# Reading a nanobody interface one substitution at a time

The target is a GreA/GreB family elongation factor from a Clostridiales bacterium, possibly just one domain of it. Proteins of this family help stalled RNA polymerase resume transcription. The binder is a nanobody, a single antibody domain that usually grips its target through three loops, CDR1 to CDR3.

Every structure and every binding effect described here is a computer prediction, not a laboratory measurement. Whether any of these designs really binds is unknown.

Target sequence: MQGNYDQQQIIDFLNEHLKKIESTKNHILKEFYDDRTEDRDNFQSIFYQYTSHIRSFMAADADITKNEQWPFVLIGSIVEVEDLDYNSIDKLKIVPPFYEDKTTELECASCLSPVGHALLLKKIGDKVAVKTPLGDCNFMIKSIDLPLN

Starting nanobody: QVQLVESGGGSVQAGGSLRLSCAASGTTLRLKLVGWFRQAPGKEREGVAALLVNGGNTYYADSVKGRFTVSLDNAKNTVYLQMNSLKPEDTALYYCAAQSLYSEGAYTLDDFQYWGQGTQVTVSA

The predicted pose of the binder on its target:
């Protein structure tokens, strides 16, 4: 739910979000990716692309409150997705990898999981196809509730 | 809290049939990769069947293919394992397990977070 936020409030939120993401990235690198690995490089690449997208979005010379690409899925978002193969609607919280939070009843989707990664930075109405070793899964984003603390 | 409860085990003669049930609370099984596993005395636990409801995808171990069928009753939040043409080597403790589709290791057949207590199947010659 995007409430009555003006452009400056959204920019301030995104700047603060980027600071939190950088801190989270550094913590994860220290705790879970101590050695150089392909997994570590993939993690860094995903976070770099994520933050670069947000910075580019903020640098665009356009009113965010009227931008058709906003809102988009952020780490920390609560997203309603329609399962297009089963015709059901479910809520997911998009979370950093290795996330442990006992306080929510929502399904948490790691931003590194196939589904979580595919949803990241997508907008309402986007159709998202996820290829898995067991077959394809198809979703549509129905709503995005941003982590506007 | 996620709870998986198996039922439907029992004793049957070779050639017979049984239907196992896995009822869930605290989660919706259509949103999971659901697996059936078994462990015979003195052996390692092995995967038997799996169901990914999204896309209608199923997996069966070679030893049970053609004899076992996995299915979901979404209204009852219950997954079934229909076991036909049972053989003495099918004797085992059968477990239902579920995997989040949203973890880093999602969609692998060996990374299940939720397990039931198991139900015994005994097939006599």
């Amino acid at each position: 739910m995007q409430g009555n936020y003006d452009q400056q409030q959204i920019i301030d939120f995104l700047n603060e979000h980027l600071k939190k993401i950088e801190s989270t990235k550094n913590h994860i690198l220290k705790e879970f990716y101590d050695d150089r690995t392909e997994d570590r490089d993939n993690f860094q690449s995903i976070f770099y692309q994520y933050t670069s997208h947000i910075r580019s979005f903020m640098a665009a010379d356009a009113d965010i409150t009227k931008n058709e690409q906003w809102p988009f899925v952020l780490i920390g978002s609560i997203v309603e997705v329609e399962d297009l193969d089963y015709n059901s609607i479910d809520k997911l919280k998009i979370v950093p990898p290795f996330y442990e939070d006992k306080t929510t009843e929502l399904e948490c989707a790691s931003c590194l999981s196939p589904v979580g990664h595919a949803l990241l930075l997508k907008k309402i109405g986007d159709k998202v196809a996820v290829k898995t070793p067991l077959g394809d899964c198809n979703f549509m984003i129905k709503s995005i509730d941003l982590p506007l603390n | 809290q996620v709870q998986l409860v198996e039922s439907g085990g029992g004793s049957v003669q070779a050639g017979g049939s049984l239907r196992l049930s896995c009822a869930a609370s605290g989660t919706t099984l259509r949103l999971k990769l659901v697996g059936w596993f078994r462990q015979a005395p003195g052996k390692e636990r092995e995967g038997v069947a799996a169901l990914l409801v999204n896309g209608g995808n199923t997996y069966y171990a070679d030893s049970v293919k053609g004899r076992f069928t996995v299915s979901l009753d979404n209204a009852k939040n219950t997954v079934y394992l229909q076991m036909n043409s049972l053989k003495p080597e099918d004797t085992a403790l059968y477990y239902c397990a579920a995997q989040s589709l949203y973890s880093e290791g999602a969609y692998t057949l060996d990374d299940f977070q939720y397990w039931g207590q198991g139900t015994q199947v005994t097939v006599s010659a």

Residues are numbered sequentially along each chain. In the starting model, the nanobody's CDR3 lies along the target's 108–115 stretch. There the binder's Y102 sits among the target's L92, E107, A109 and V115, E104 reaches F98 and S110, and Y107 rests on P114, T132 and P133. The binder's L33, L52 and N57 gather around the target's L134. In CDR1, R30 pairs with the target's D90, close to a patch that also holds D83 and D85. This design is the first reference, and each mutant below is compared with the reference of its moment.

1. The first mutant carried L31Y, in CDR1. L31 had no steady contact with the target. The mutant is expected to be a stronger binder, and it became the reference. Y31 was modelled hydrogen bonding to the target's D83 and D90 and lying against F139. A likely reason is that tyrosine offers both a polar group for the aspartates and an aromatic ring for the phenylalanine.

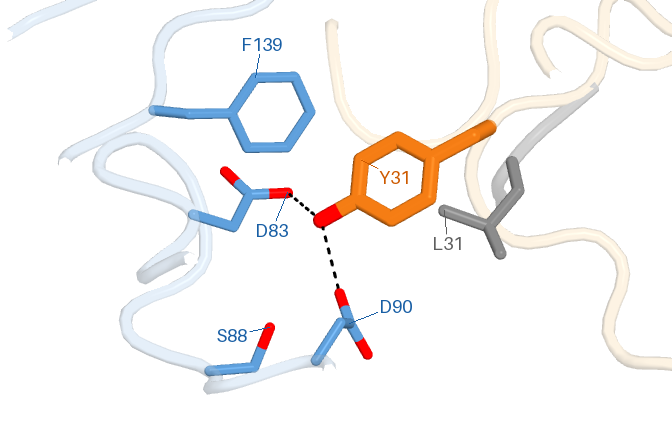
L31Y, with the old side chain in gray, the new one in orange, and the target's D83, S88, D90 and F139 in blue. Here and below, any dashes link polar atoms that lie close in one sampled model; only those that persist from model to model count as bonds in the text.

2. Next came L101R, in CDR3. L101 packed on the target's P114, V115 and T132, while its backbone hydrogen bonded to S113 and to the backbone of V115. The mutant is expected to be a weaker binder, so the reference stayed. The whole pose shifted, R101 only grazed D83 and F139, and Y31 lost its hydrogen bonds to D83 and D90. A charged arginine probably suits L101's largely nonpolar surroundings poorly.

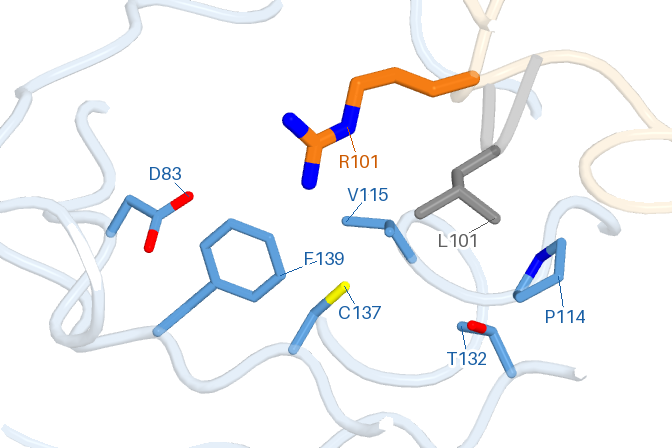
L101R, drawn with the target's D83, P114, V115, T132, C137 and F139.

3. R30K exchanged one positively charged CDR1 residue for another. R30 formed a salt bridge with the target's D90. This mutant is expected to be a stronger binder than the reference, whose place it took. K30 kept the same salt bridge, so the charge pairing was preserved, but the contacts do not explain the improvement.

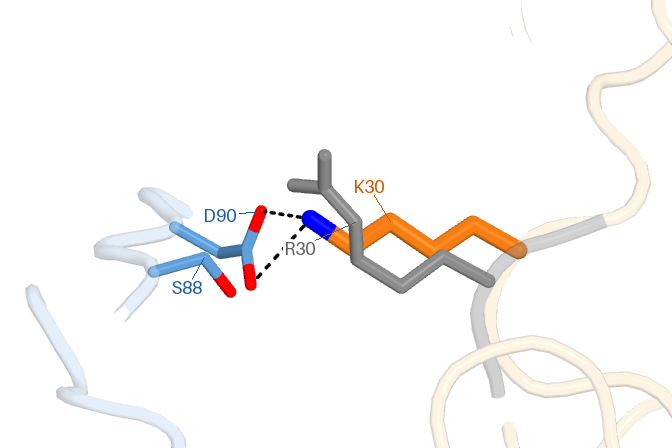
R30K, drawn with the target's S88 and D90.

4. L52P altered CDR2, where L52 packed on the target's T132, L134 and C137. The mutant is expected to be a much weaker binder, and the reference was kept. P52 touched only L134, and the neighboring N57 lost both its packing on L134 and its hydrogen bond to that residue's backbone. Proline's smaller, more rigid side chain may fill this spot less well and disturb the loop around it.

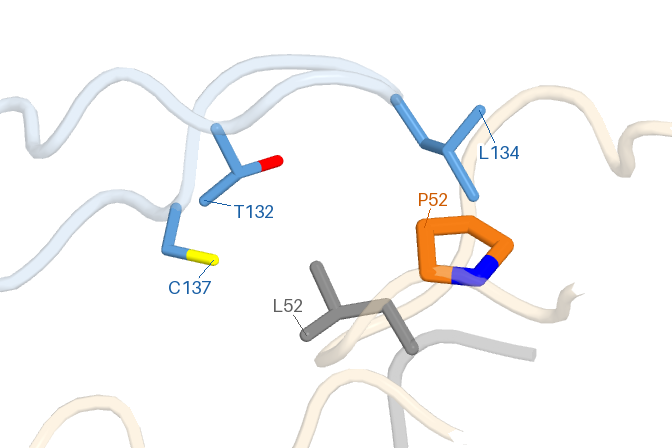
L52P, drawn with the target's T132, L134 and C137.

5. L101A returned to CDR3, where L101 still packed on the target's P114 and T132 and made backbone hydrogen bonds to S113 and V115. By prediction this is a much weaker binder, and the reference did not change. The model gave no trustworthy placement for the mutant, so there are no new contacts to read. Alanine probably has too little nonpolar bulk to replace leucine here.

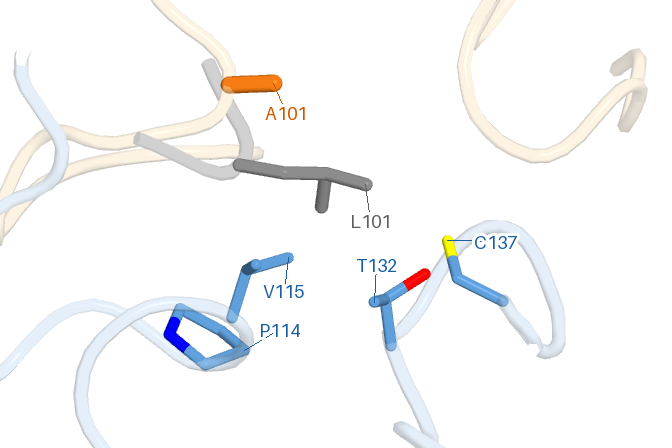
L101A, drawn with the target's P114, V115, T132 and C137.

6. G55D/L101Q paired a CDR2 substitution with one in CDR3. G55 made a backbone hydrogen bond to the target's Y86, and L101 had the contacts just described. The double mutant is expected to be a far weaker binder, leaving the reference in place. Again the modelled pose was too uncertain to interpret. Glutamine's polar side chain may be a poor stand-in for leucine, but the two effects cannot be separated.

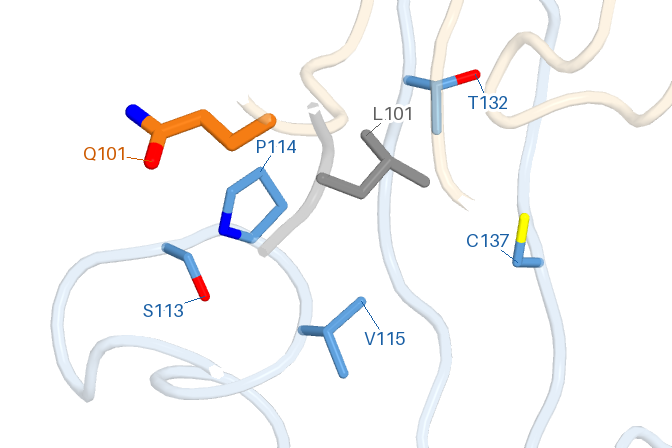
L101Q from the G55D/L101Q mutant, drawn with the target's S113, P114, V115, T132 and C137.

7. Y31I/G55P changed CDR1 and CDR2 together. Y31 hydrogen bonded to the target's D83 and D90 and packed on D90 and F139, while G55 made its backbone hydrogen bond to Y86. A much weaker binder is expected, and the reference stood. No reliable pose emerged. Isoleucine's side chain cannot hydrogen bond to the aspartates, which may have contributed, though the pair leaves each substitution's share unknown.

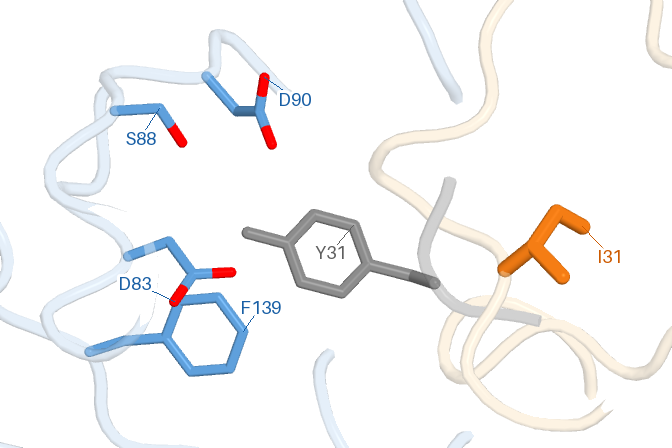
Y31I from the Y31I/G55P mutant, drawn with the target's D83, S88, D90 and F139.

8. Y102F removed a single hydroxyl group in CDR3. Y102 packed on the target's L92, E107, A109 and V115, and its backbone paired with that of S110. The mutant is expected to be a stronger binder, and it became the new reference. F102 kept all those contacts. Since the hydroxyl had no hydrogen bond to the target in the reference, shedding it in a mostly nonpolar setting may have been favorable.

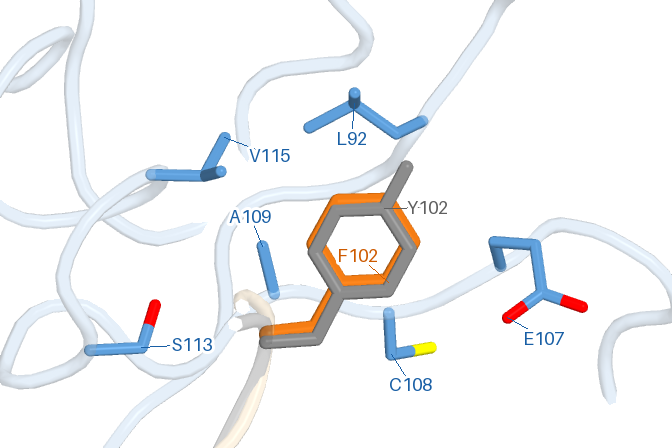
Y102F, drawn with the target's L92, E107, C108, A109, S113 and V115.

9. Y31R placed a positive charge in CDR1 beside the target's acidic patch. In the reference, Y31 hydrogen bonded to D90 and packed on D90 and F139. The mutant is nevertheless expected to be a much weaker binder, and it was not carried forward. R31 formed salt bridges with D83 and D85 and packed on Y86 and C137, but contact with D90 and F139 was gone. The new charge pairs probably did not make up for the lost aromatic contact.

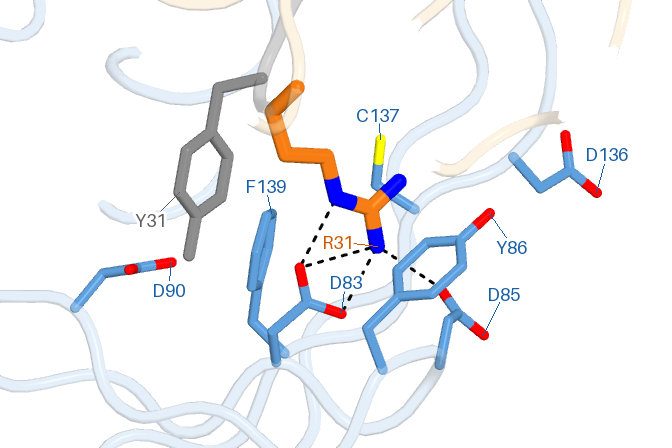
Y31R, drawn with the target's D83, D85, Y86, D90, D136, C137 and F139.

10. G55Y put a large aromatic residue into CDR2, where G55 only brushed the target's D85 and Y86. The mutant is expected to bind about as well as the reference, which was retained. Y55 gained a hydrogen bond to D83 and packed on D83, D85, Y86 and C137. Meanwhile, L52 lost its contact with T132 and N54 its hydrogen bond to D83. Those losses may have offset the gains.

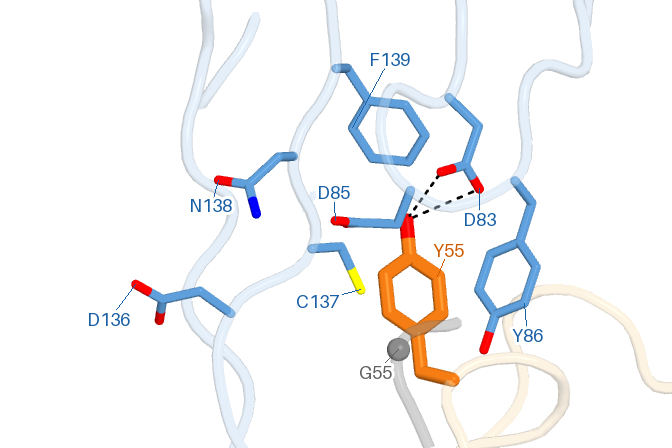
G55Y, drawn with the target's D83, D85, Y86, D136, C137, N138 and F139.

11. G56N/L101I combined CDR2 and CDR3 substitutions. G56 lightly touched the target's Y86, while L101 packed on V115 and T132 and made backbone hydrogen bonds to S113 and V115. The mutant is expected to be a far weaker binder, so the reference held. N56 had no steady target contact, and I101 lost T132 and the hydrogen bond to S113. Isoleucine's different branching may fit less well than leucine, but the pairing leaves the cause open.

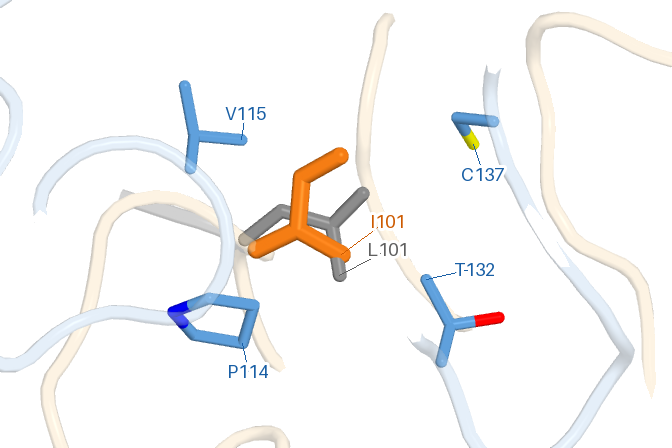
L101I from the G56N/L101I mutant, drawn with the target's P114, V115, T132 and C137.

12. L52W/V53Y enlarged two neighboring CDR2 residues. L52 packed on the target's T132 and L134, and V53 just reached Y86. A much weaker binder is predicted, and the reference remained. W52 kept L134 but lost T132, while Y53 moved onto C137. Nearby, L33 lost P133 and N57 lost its packing on L134. The added bulk probably crowded the loop, though neither substitution can be blamed alone.

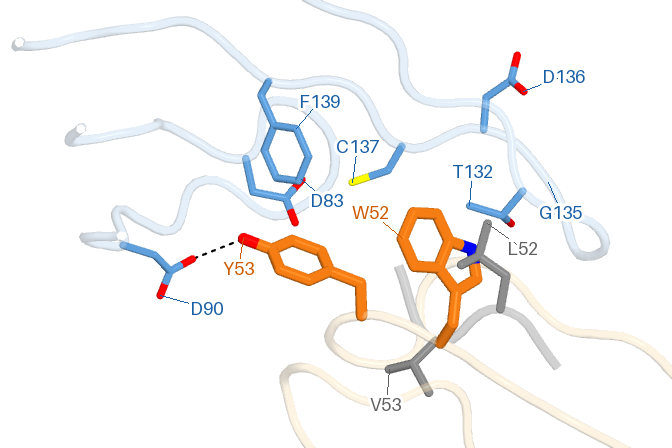
L52W/V53Y, drawn with the target's D83, D90, T132, G135, D136, C137 and F139.

13. N57Q/Y59M changed two more CDR2 residues. N57 packed on the target's L134, and its side chain hydrogen bonded to that residue's backbone; Y59 only skimmed L134. The mutant is expected to match the reference closely, and it was not adopted. Q57 still packed on L134 but hydrogen bonded to the backbone of D136 instead, while M59 packed on L134. One polar contact seems to have replaced another.

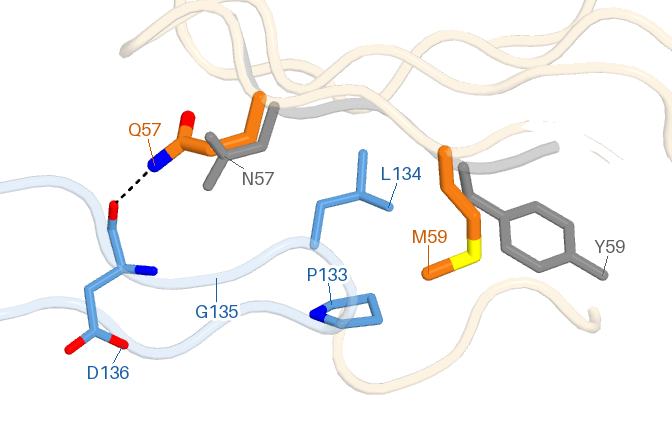
N57Q/Y59M, drawn with the target's P133, L134, G135 and D136.

14. E104H altered the middle of CDR3. E104 packed on the target's P97, F98, S110 and L112, and its side chain hydrogen bonded to S110 and to the backbone of F98. The mutant is expected to be a much weaker binder, and the reference was unchanged. H104 still packed on P97, F98 and L112, but both hydrogen bonds vanished, and Y107 lost its own to the backbone of S113. Losing these polar links is the likeliest reason.

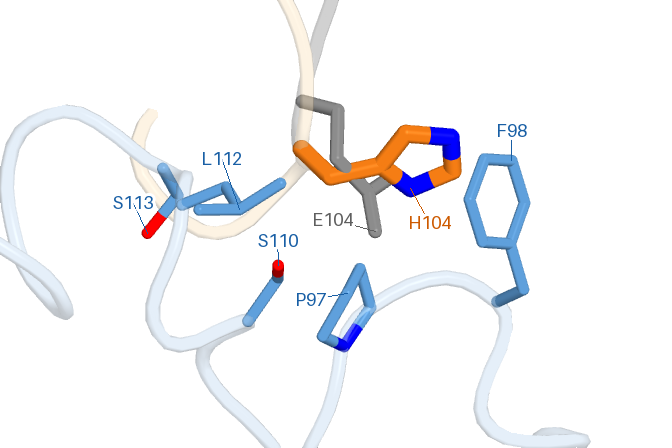
E104H, drawn with the target's P97, F98, S110, L112 and S113.

15. N57R tested a long, charged side chain in CDR2, where N57 packed on the target's L134 and hydrogen bonded to its backbone. A far weaker binder is expected, and the reference stayed. R57 packed on L134 and G135 without that hydrogen bond. In CDR3, Y107 also lost hydrogen bonds to the backbones of L112 and S113. Arginine's size and charge probably suit this spot poorly.

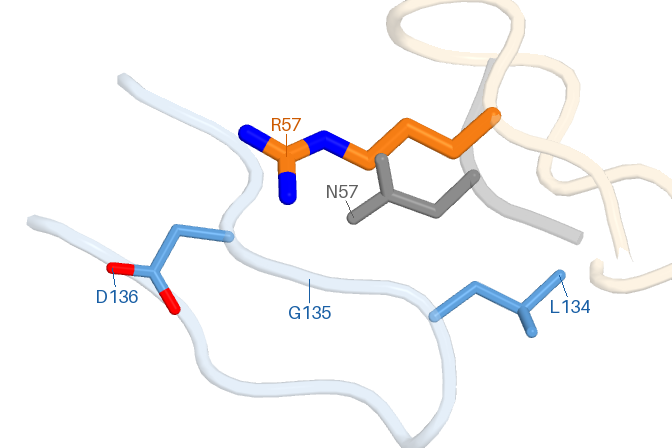
N57R, drawn with the target's L134, G135 and D136.

16. G56P/T58S made two small changes in CDR2. G56 barely met the target's Y86, and T58 barely met L134. The mutant is expected to be a stronger binder, and it became the reference. P56 packed on G135, S58 touched L134 as lightly as before, and Y31 regained a hydrogen bond to D83. The extra nonpolar contact from proline may have helped, but the substitutions were not tested apart.

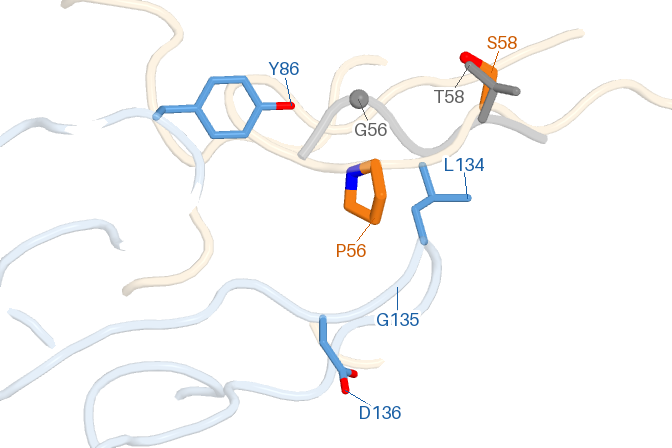
G56P/T58S, drawn with the target's Y86, L134, G135 and D136.

17. L52F swapped a branched nonpolar side chain for an aromatic one in CDR2. L52 packed on the target's T132 and L134. The mutant is expected to be a much weaker binder and did not replace the reference. F52 kept L134 and added C137 but lost T132, while P56 lost G135 and Y107 its hydrogen bond to the backbone of L112. The flat, larger ring probably fits less well than leucine.

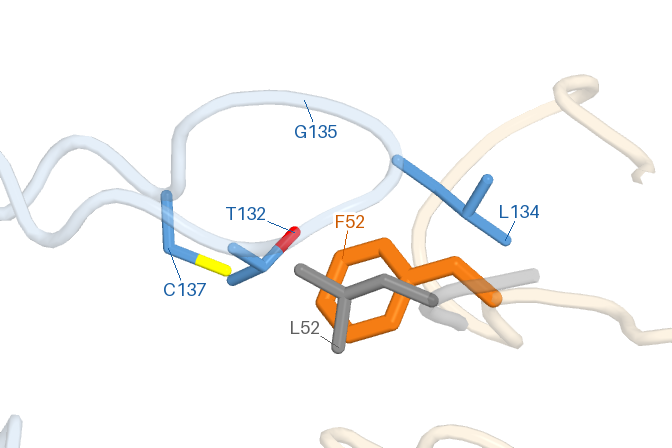
L52F, drawn with the target's T132, L134, G135 and C137.

The G56P/T58S mutant is therefore the overall best. It carries R30K, L31Y, G56P, T58S and Y102F, and is expected to be a much stronger binder than the starting design.

Final nanobody: QVQLVESGGGSVQAGGSLRLSCAASGTTLKYKLVGWFRQAPGKEREGVAALLVNGPNSYYADSVKGRFTVSLDNAKNTVYLQMNSLKPEDTALYYCAAQSLFSEGAYTLDDFQYWGQGTQVTVSA

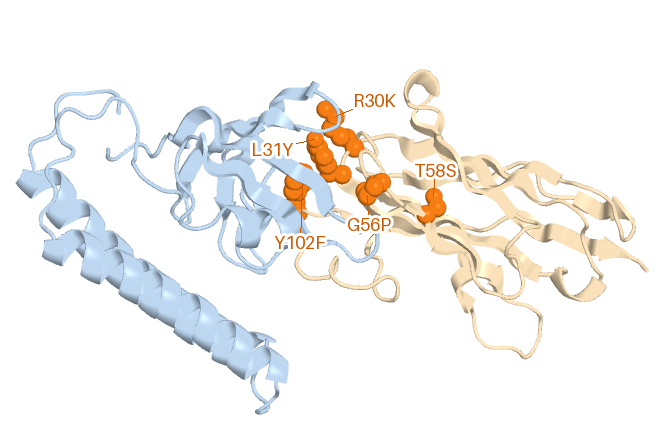
The whole final complex, with the target in pale blue, the binder in pale orange, and the side chains that differ from the start as orange spheres.

What does this target want from a binder? The predictions favor leucine at positions 52 and 101. At 52, proline and phenylalanine each fared much worse alone, as did tryptophan alongside V53Y. At 101, alanine and arginine fell short alone, and glutamine and isoleucine did so within pairs. Medium-sized, nonpolar side chains appear to suit T132 and L134 on one side, and V115 and T132 on the other.

Near the acidic patch, the predictions favor lysine at 30, paired with D90, and tyrosine at 31, which can meet both the aspartates and F139. Acidic neighbors do not make every positive charge welcome: arginine fared badly at 31, and also at 57 and 101.

In CDR3, phenylalanine is favored at 102, among mostly nonpolar neighbors, and glutamate at 104, where its hydrogen bonds to S110 and F98 seem worth keeping. At 57, a modest, uncharged polar side chain looks best: asparagine served well, and glutamine was tolerated alongside Y59M.

Other advice is less certain. Position 55 accepted tyrosine without benefit, while aspartate and proline there appeared only in failing pairs. Proline at 56 and serine at 58 helped together, with their shares unknown. Above all, the predictions advise against trading a well-fitted contact for sheer size or extra charge.